Q: What is the target, and where does the binder sit on it?

A: The target is cytochrome c from Mesorhizobium soli. The site combines helices and loops, with nonpolar side chains among charged ones. Every structure and outcome here is computed, and nothing is measured.

Q: The target sequence is: MFVLLAAAFPACILAAQERPNGQEEFRTYCASCHGISGRGNGIMAELLVKKPADLTVLAKNNGGRFPQDKVIATIDGRVEVAGHGAREMPVWGKIFRSDHEATNSAVSAEDRILALAYYIRSIQQR

The starting design, a 90-residue minibinder, is: MEGEGKINFEELLKRFLKRYREYKGPRREELARSYLDYIVPRMREVGADLSPEERRELREKQYPYMKRVFELMGEPAITYEDFEEILRSK

Modelled complex:
Amino acid sequence: MFVLLAAAFPACILAAQERPNGQEEFRTYCASCHGISGRGNGIMAELLVKKPADLTVLAKNNGGRFPQDKVIATIDGRVEVAGHGAREMPVWGKIFRSDHEATNSAVSAEDRILALAYYIRSIQQR
Amino acid sequence: MEGEGKINFEELLKRFLKRYREYKGPRREELARSYLDYIVPRMREVGADLSPEERRELREKQYPYMKRVFELMGEPAITYEDFEEILRSK
Repeated sequence: MFVLLAAAFPACILAAQERPNGQEEFRTYCASCHGISGRGNGIMAELLVKKPADLTVLAKNNGGRFPQDKVIATIDGRVEVAGHGAREMPVWGKIFRSDHEATNSAVSAEDRILALAYYIRSIQQR
Repeated sequence: MEGEGKINFEELLKRFLKRYREYKGPRREELARSYLDYIVPRMREVGADLSPEERRELREKQYPYMKRVFELMGEPAITYEDFEEILRSK
């Protein structure tokens, strides 16, 4: 029933499809534990056994280079129960894939993980 | 090194309630919101790889926990349908 114009109107569709907002995703899923600023001081830190990491010093603690592949793998959490989806941090890759399948969304779990990783990169201290 | 300690959700709930009772106003609300924002994804994570039938059985076991959380916060008891809505909204 819908009229299909062959791409006369591209901007609206393209703008909506593939870019989750990393800052918004971080505020929604990460900040309760890591804090709004990413320093490991979210209010949930008072309840967890292990202190959430200070995410602003990852590059500093890695010779000045942001460890992007490690951050992506940690958020994804699929690889190793003991290493990534640790008892207290959710296995976000699993959760995001479940969301993608349930909503038939154009936004993939990998896009959301990448957006989070880029945001965490943007908050690194010098 | 078979890993870290597992999450003890009963111990986490006890720690939550202790702080919830101590805090007032906006900080209490922030704590409760953050606790739910943490617990709901953990519940969804457990069910992420299950068949629809197995997931339904899991939800039936998870609902009493969430119902108890709301009751212990002094909130109105939630229904099973409220619980599913909460999971869907987060």

How do they meet?

A: The binder's first helix faces target Glu46 and Leu47. Its second runs from target Ile43 and Met44 past the Arg87 to Val91 loop, reaching Trp92, Lys94, Ile95 and Asp99. Each round alters the best design so far, called the incumbent.

Q: What comes of Glu2→Trp/Ala48→Thr in the first round?

A: The ranking is essentially unchanged, so the starting design remains the incumbent. Binder position 2, in a loop, has no lasting contact with the target as either residue. On the second helix, threonine lies against target Lys94 just as alanine does, so its extra bulk appears to add little.

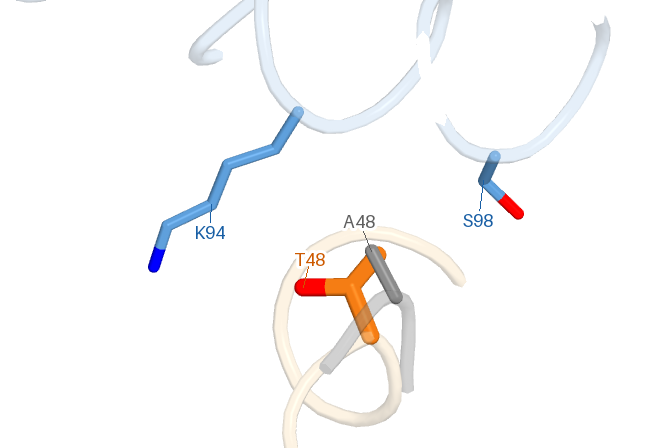
Binder Ala48→Thr is shown with the old side chain gray, the new one orange, and target Lys94 and Ser98 blue. Dashes in these pictures mark polar contacts in a single prediction; the discussion ignores those that don't recur across predictions.

Q: And Pro41→Trp, on the second helix?

A: Predicted binding is stronger, and this becomes the incumbent. Proline touches only target Trp92, whereas tryptophan also reaches Thr28 and Tyr29. The broad ring probably suits this aromatic patch, and removing proline may also steady the helix. Nearby, binder Tyr38 trades contacts with target Cys33 and Leu48 for Pro90, while binder Ile7 leaves target Glu88.

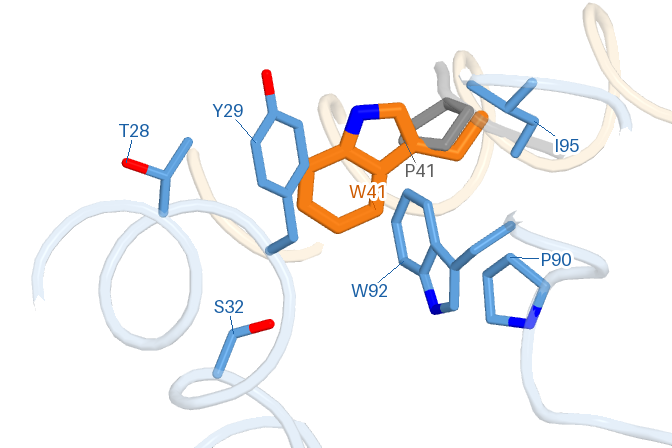
Binder Pro41→Trp is shown with target residues including Thr28, Tyr29 and Trp92.

Q: How does Ser34→Gly fare on the same helix?

A: It ranks far worse and is dropped. Serine rests against target Met44, but glycine holds no steady contact, and the binder shifts. Binder Glu45 loses target Pro90, while binder Tyr38 settles against target Glu88. Losing the side chain and making the helix more flexible could both contribute.

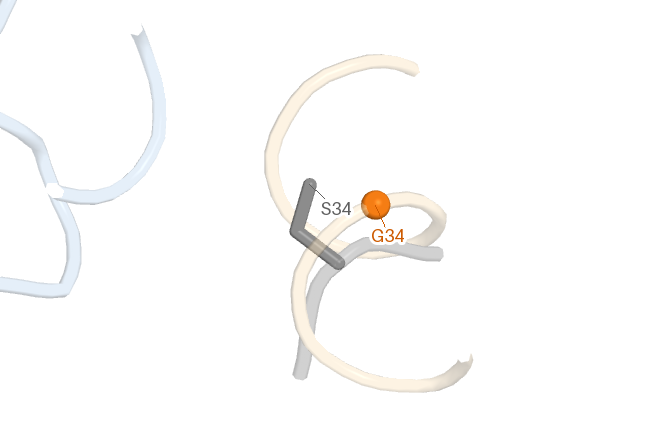
Binder Ser34→Gly is shown with the old binder laid onto the new pose.

Q: What about the loop substitutions Gly3→Lys/Ala77→Pro?

A: The pair is superior by the score and joins Trp41 in the incumbent. Neither position has a steady target contact before or after, so the contacts do not explain the gain, and neither substitution can be credited alone.

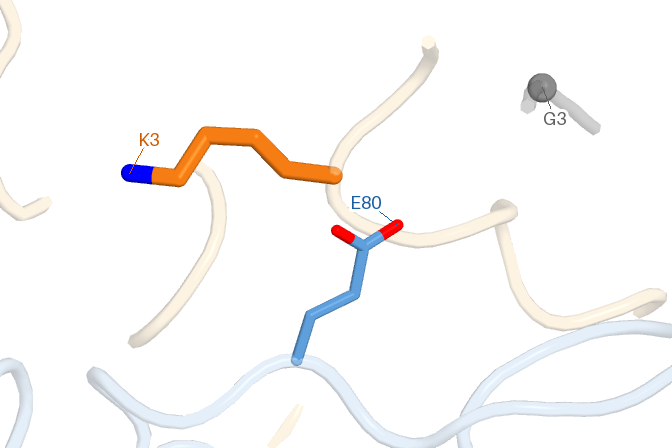
Binder Gly3→Lys is shown with target Glu80, the old binder laid onto the new pose.

Q: What does Arg42→Met do on the second helix?

A: It is expected to reduce affinity greatly, so Arg42 stays. Arginine hydrogen-bonds to the backbone of target Arg87 and Glu88 and lies against Pro90. Methionine cannot donate such bonds and only grazes Arg87. The pose moves, and binder Tyr23 loses its packing against target Glu46, suggesting that arginine helps hold the whole binder in register.

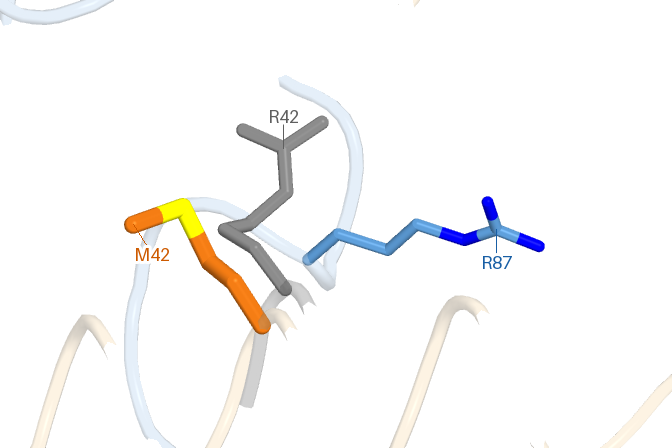
Binder Arg42→Met is shown with target Arg87, the old binder laid onto the new pose.

Q: How does the round with Ser34→Ala turn out?

A: Predicted binding is far weaker, and the incumbent stands. Serine contacts target Met44, but the alanine variant cannot be placed reliably on the target. Alanine favors helices, so flexibility cannot explain both this and the glycine result. Serine's hydroxyl may matter, although it shows no hydrogen bond to the target.

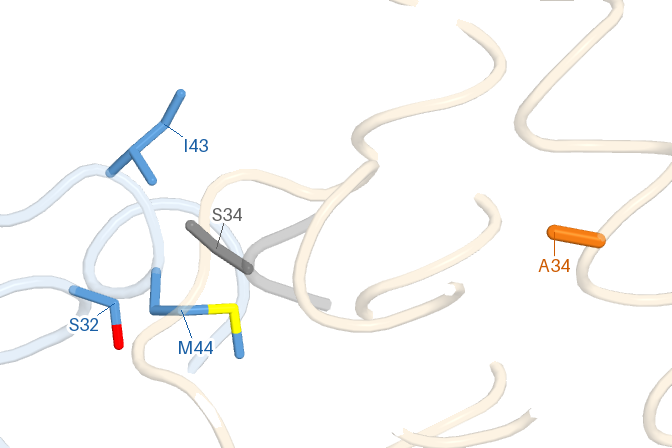
Binder Ser34→Ala is laid onto the earlier design's pose, with target Ser32, Ile43 and Met44.

Q: And Ser34→Glu/Tyr35→Phe, side by side on that helix?

A: This variant ranks worse and is set aside. Glutamate keeps target Met44 and adds Ser32 and Ile43. Binder Tyr35 rests on target Leu47 in the incumbent, whereas phenylalanine only brushes Leu47 and Met44. Binder Tyr23 also loses its packing against target Glu46. A charge beside nonpolar side chains or looser packing at position 35 could be responsible.

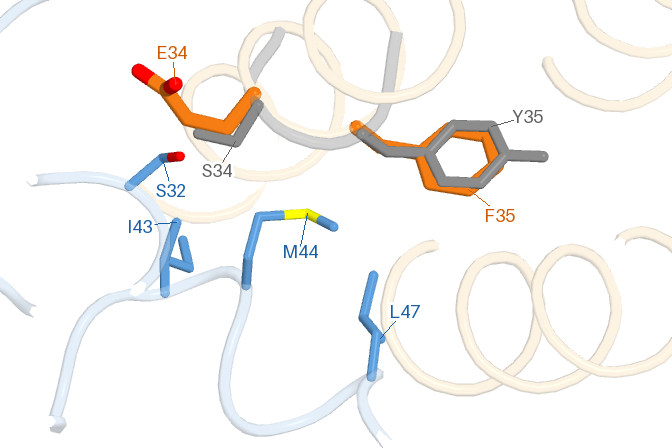
Binder Ser34→Glu/Tyr35→Phe is shown with target Ser32, Ile43, Met44 and Leu47.

Q: What happens with Leu12→Asp/Tyr35→Val, on the first and second helices?

A: The design is predicted to bind worse, so neither is kept. Both original residues press against target Leu47; aspartate loses that contact, and valine only skims Leu47 and Met44. Binder Arg15 also loses its packing and backbone hydrogen bond with Leu47, while binder Arg27 swaps its salt bridge to target Glu46 for contact with Ile43. Thinning the nonpolar cover around Leu47 is a likely cost, though the substitutions cannot be separated.

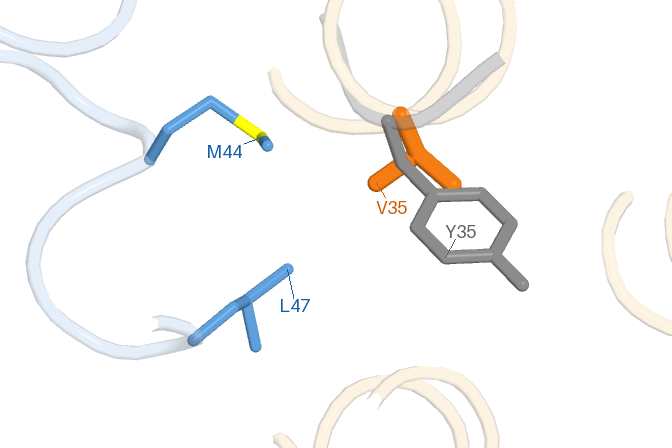
Binder Tyr35→Val is shown with target Met44 and Leu47.

Q: How do the charge reversals Glu22→Lys/Arg27→Glu compare?

A: They are inferior by the score, and the incumbent holds. Position 22, on the first helix, makes no steady target contact either way. Arg27, on the second, forms a salt bridge with target Glu46, while glutamate merely grazes target Ile43. Putting one acid near another may be unfavorable, but an effect of Lys22 cannot be excluded.

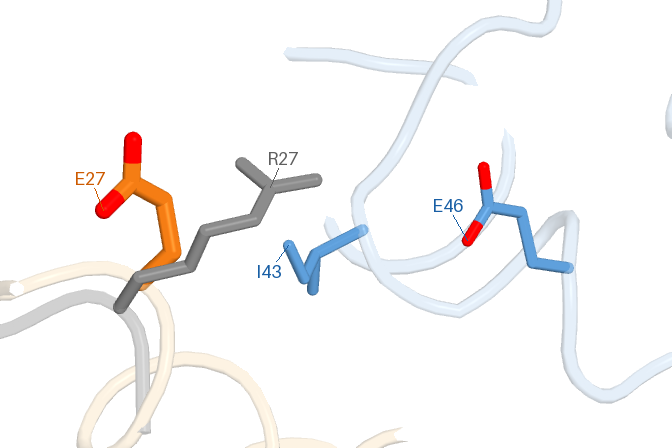
Binder Arg27→Glu is shown with target Ile43 and Glu46.

Q: What about Arg19→Tyr on the first helix?

A: It ranks far worse and is discarded. Arginine pairs its charge with target Glu46 and also lies against Leu47. The tyrosine variant has no dependable pose, so its contacts are unknown, but a rigid, neutral ring presumably cannot fill both roles.

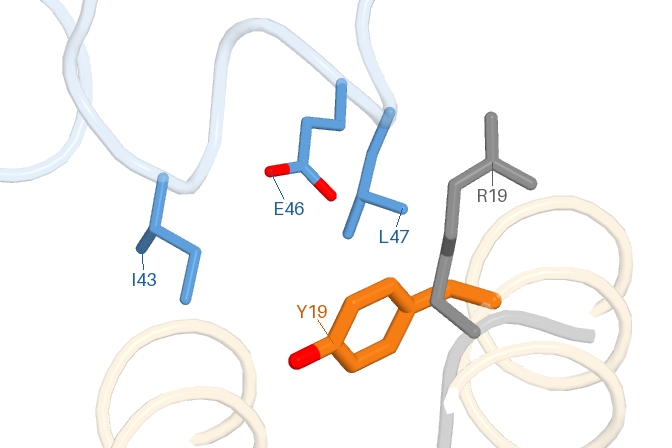
Binder Arg19→Tyr is laid onto the earlier design's pose, with target Ile43, Glu46 and Leu47.

Q: And Glu45→Tyr, late in the second helix?

A: Predicted binding is weaker, so Glu45 remains. Glutamate hydrogen-bonds to the backbone of target Val91 and touches Val91 and Ile95. Tyrosine keeps that packing and adds Lys94, but loses the hydrogen bond. Elsewhere, binder Arg42 leaves target Pro90, and binder Lys6 meets target Ala86. The added packing apparently cannot replace a well-placed carboxylate.

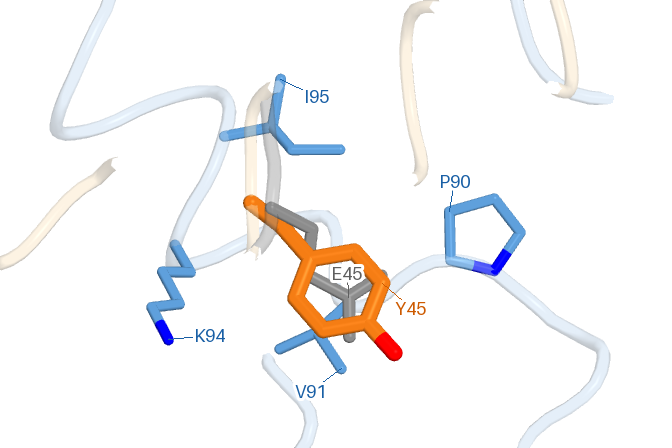
Binder Glu45→Tyr is shown with target Pro90, Val91, Lys94 and Ile95.

Q: What follows from Lys3→Gly/Trp41→Pro, which restores two starting residues?

A: The pair is expected to reduce affinity sharply and is not adopted. Position 3 still has no steady target contact. Proline keeps target Trp92 but loses Tyr29, and binder Tyr35 comes away from target Leu47, although binder Arg27 and Tyr38 regain target Ile43 and Cys33, respectively. This agrees with the earlier gain from tryptophan alone, though losing Lys3 may contribute.

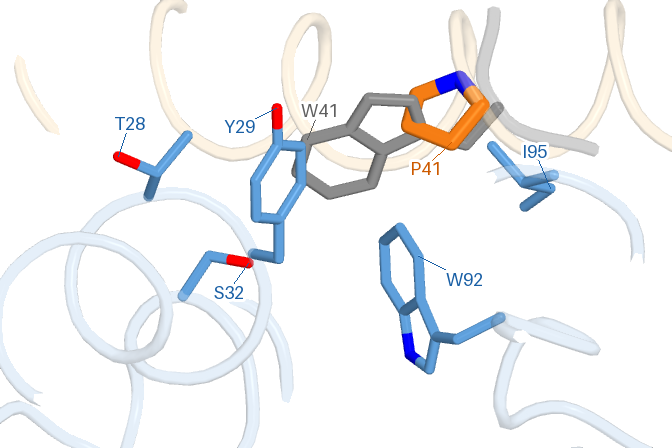
Binder Trp41→Pro is shown with target residues including Thr28, Tyr29 and Trp92.

Q: How does Phe16→Val/Glu30→Met do?

A: It is predicted to bind far worse, leaving the incumbent in place. Phe16, on the first helix, contacts target Leu47, and Glu30, on the second, contacts target Ile43. No trustworthy placement emerges for the variant. Valine may leave a gap beside Leu47 or within the binder, but either substitution could be at fault.

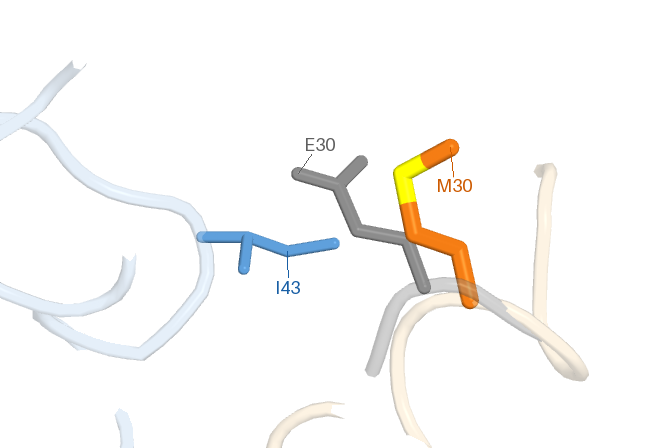
Binder Glu30→Met is shown with target Ile43.

Q: And Tyr23→Leu/Pro77→Ala, both in loops?

A: The result is about level by the score, and the incumbent is retained. Leucine gives up tyrosine's hydrogen bond and packing with target Glu46, and binder Arg27 loses its salt bridge there too, while binder Arg42 gains packing against target Glu88. Position 77 stays off the interface. Those Glu46 contacts and Pro77 therefore look dispensable, unless opposing effects cancel.

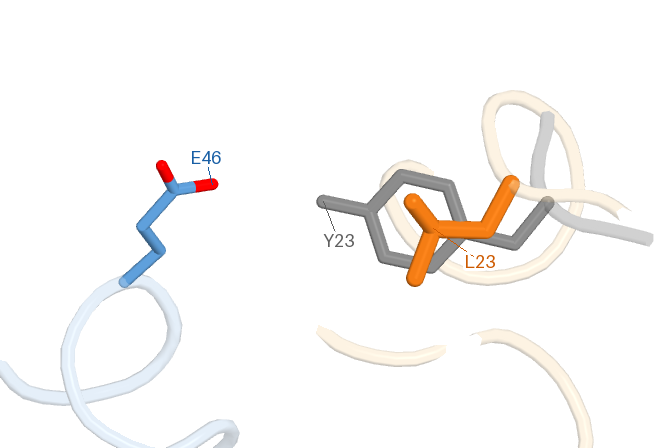
Binder Tyr23→Leu is shown with target Glu46.

Q: What is the outcome of Leu31→Ala/Asp49→Asn?

A: Predicted binding is much weaker, and both are rejected. Leu31, on the second helix, lies against target Ile43 and Leu47, while Asp49, in the following loop, forms a salt bridge with target Lys94. The variant's pose is too uncertain to interpret. Lost nonpolar bulk, lost charge or both could account for the decline.

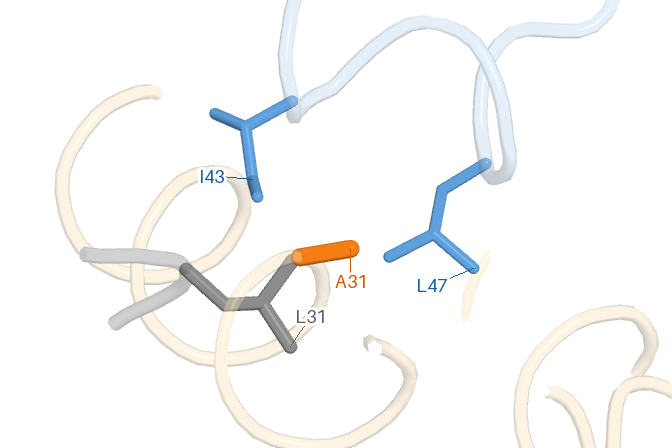
Binder Leu31→Ala is shown with target Ile43 and Leu47.

Q: What does Lys90→His do at the binder's C terminus?

A: It ranks about the same and is not carried forward. Lysine only brushes target Tyr29, and histidine makes no steady contact, though binder Trp41 picks up target Thr28. This peripheral position seems to matter little.

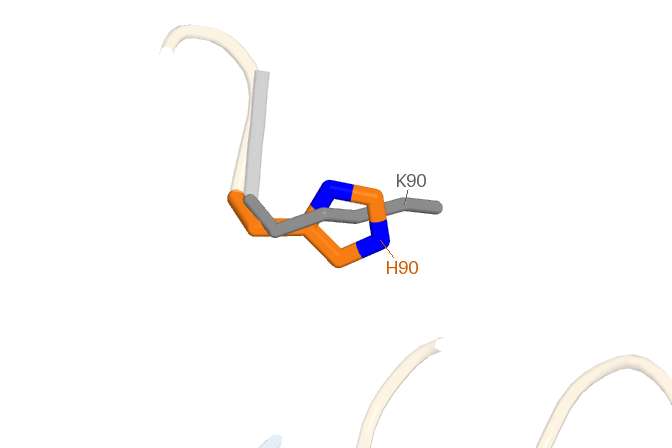
Binder Lys90→His is shown in close-up.

Q: Which design is best overall?

A: It is the incumbent from round four, carrying Gly3→Lys/Pro41→Trp/Ala77→Pro. It ranks far better than the start, and its interface is predicted with confidence.

Its sequence is: MEKEGKINFEELLKRFLKRYREYKGPRREELARSYLDYIVWRMREVGADLSPEERRELREKQYPYMKRVFELMGEPPITYEDFEEILRSK

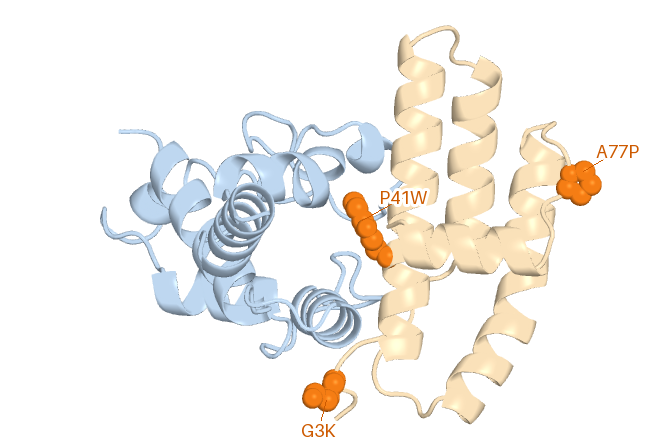
The final complex is shown with the target pale blue, the binder pale orange, and side chains that differ from the start as orange spheres.

Q: What does this target want from a binder?

A: Judging by single substitutions, the predictions favor tryptophan at binder position 41, against target Tyr29 and Trp92, and a small polar serine at 34, beside target Met44. They also favor side chains that bond to the target's loop backbone: binder Arg42 to Arg87 and Glu88, and binder Glu45 to Val91. At binder position 19 they prefer arginine, which offers charge to target Glu46 and packing to Leu47.

Paired substitutions suggest, less firmly, keeping the bulky binder residues Leu12, Phe16, Leu31 and Tyr35 around target Leu47, and an acid at binder position 49 opposite target Lys94. Lys3 and Pro77 are favored as a pair, for no reason the contacts reveal. The predictions argue against shrinking the side chains around target Leu47, placing an acid near target Glu46, or trading the hydrogen bonds to the target's loop for bulk alone.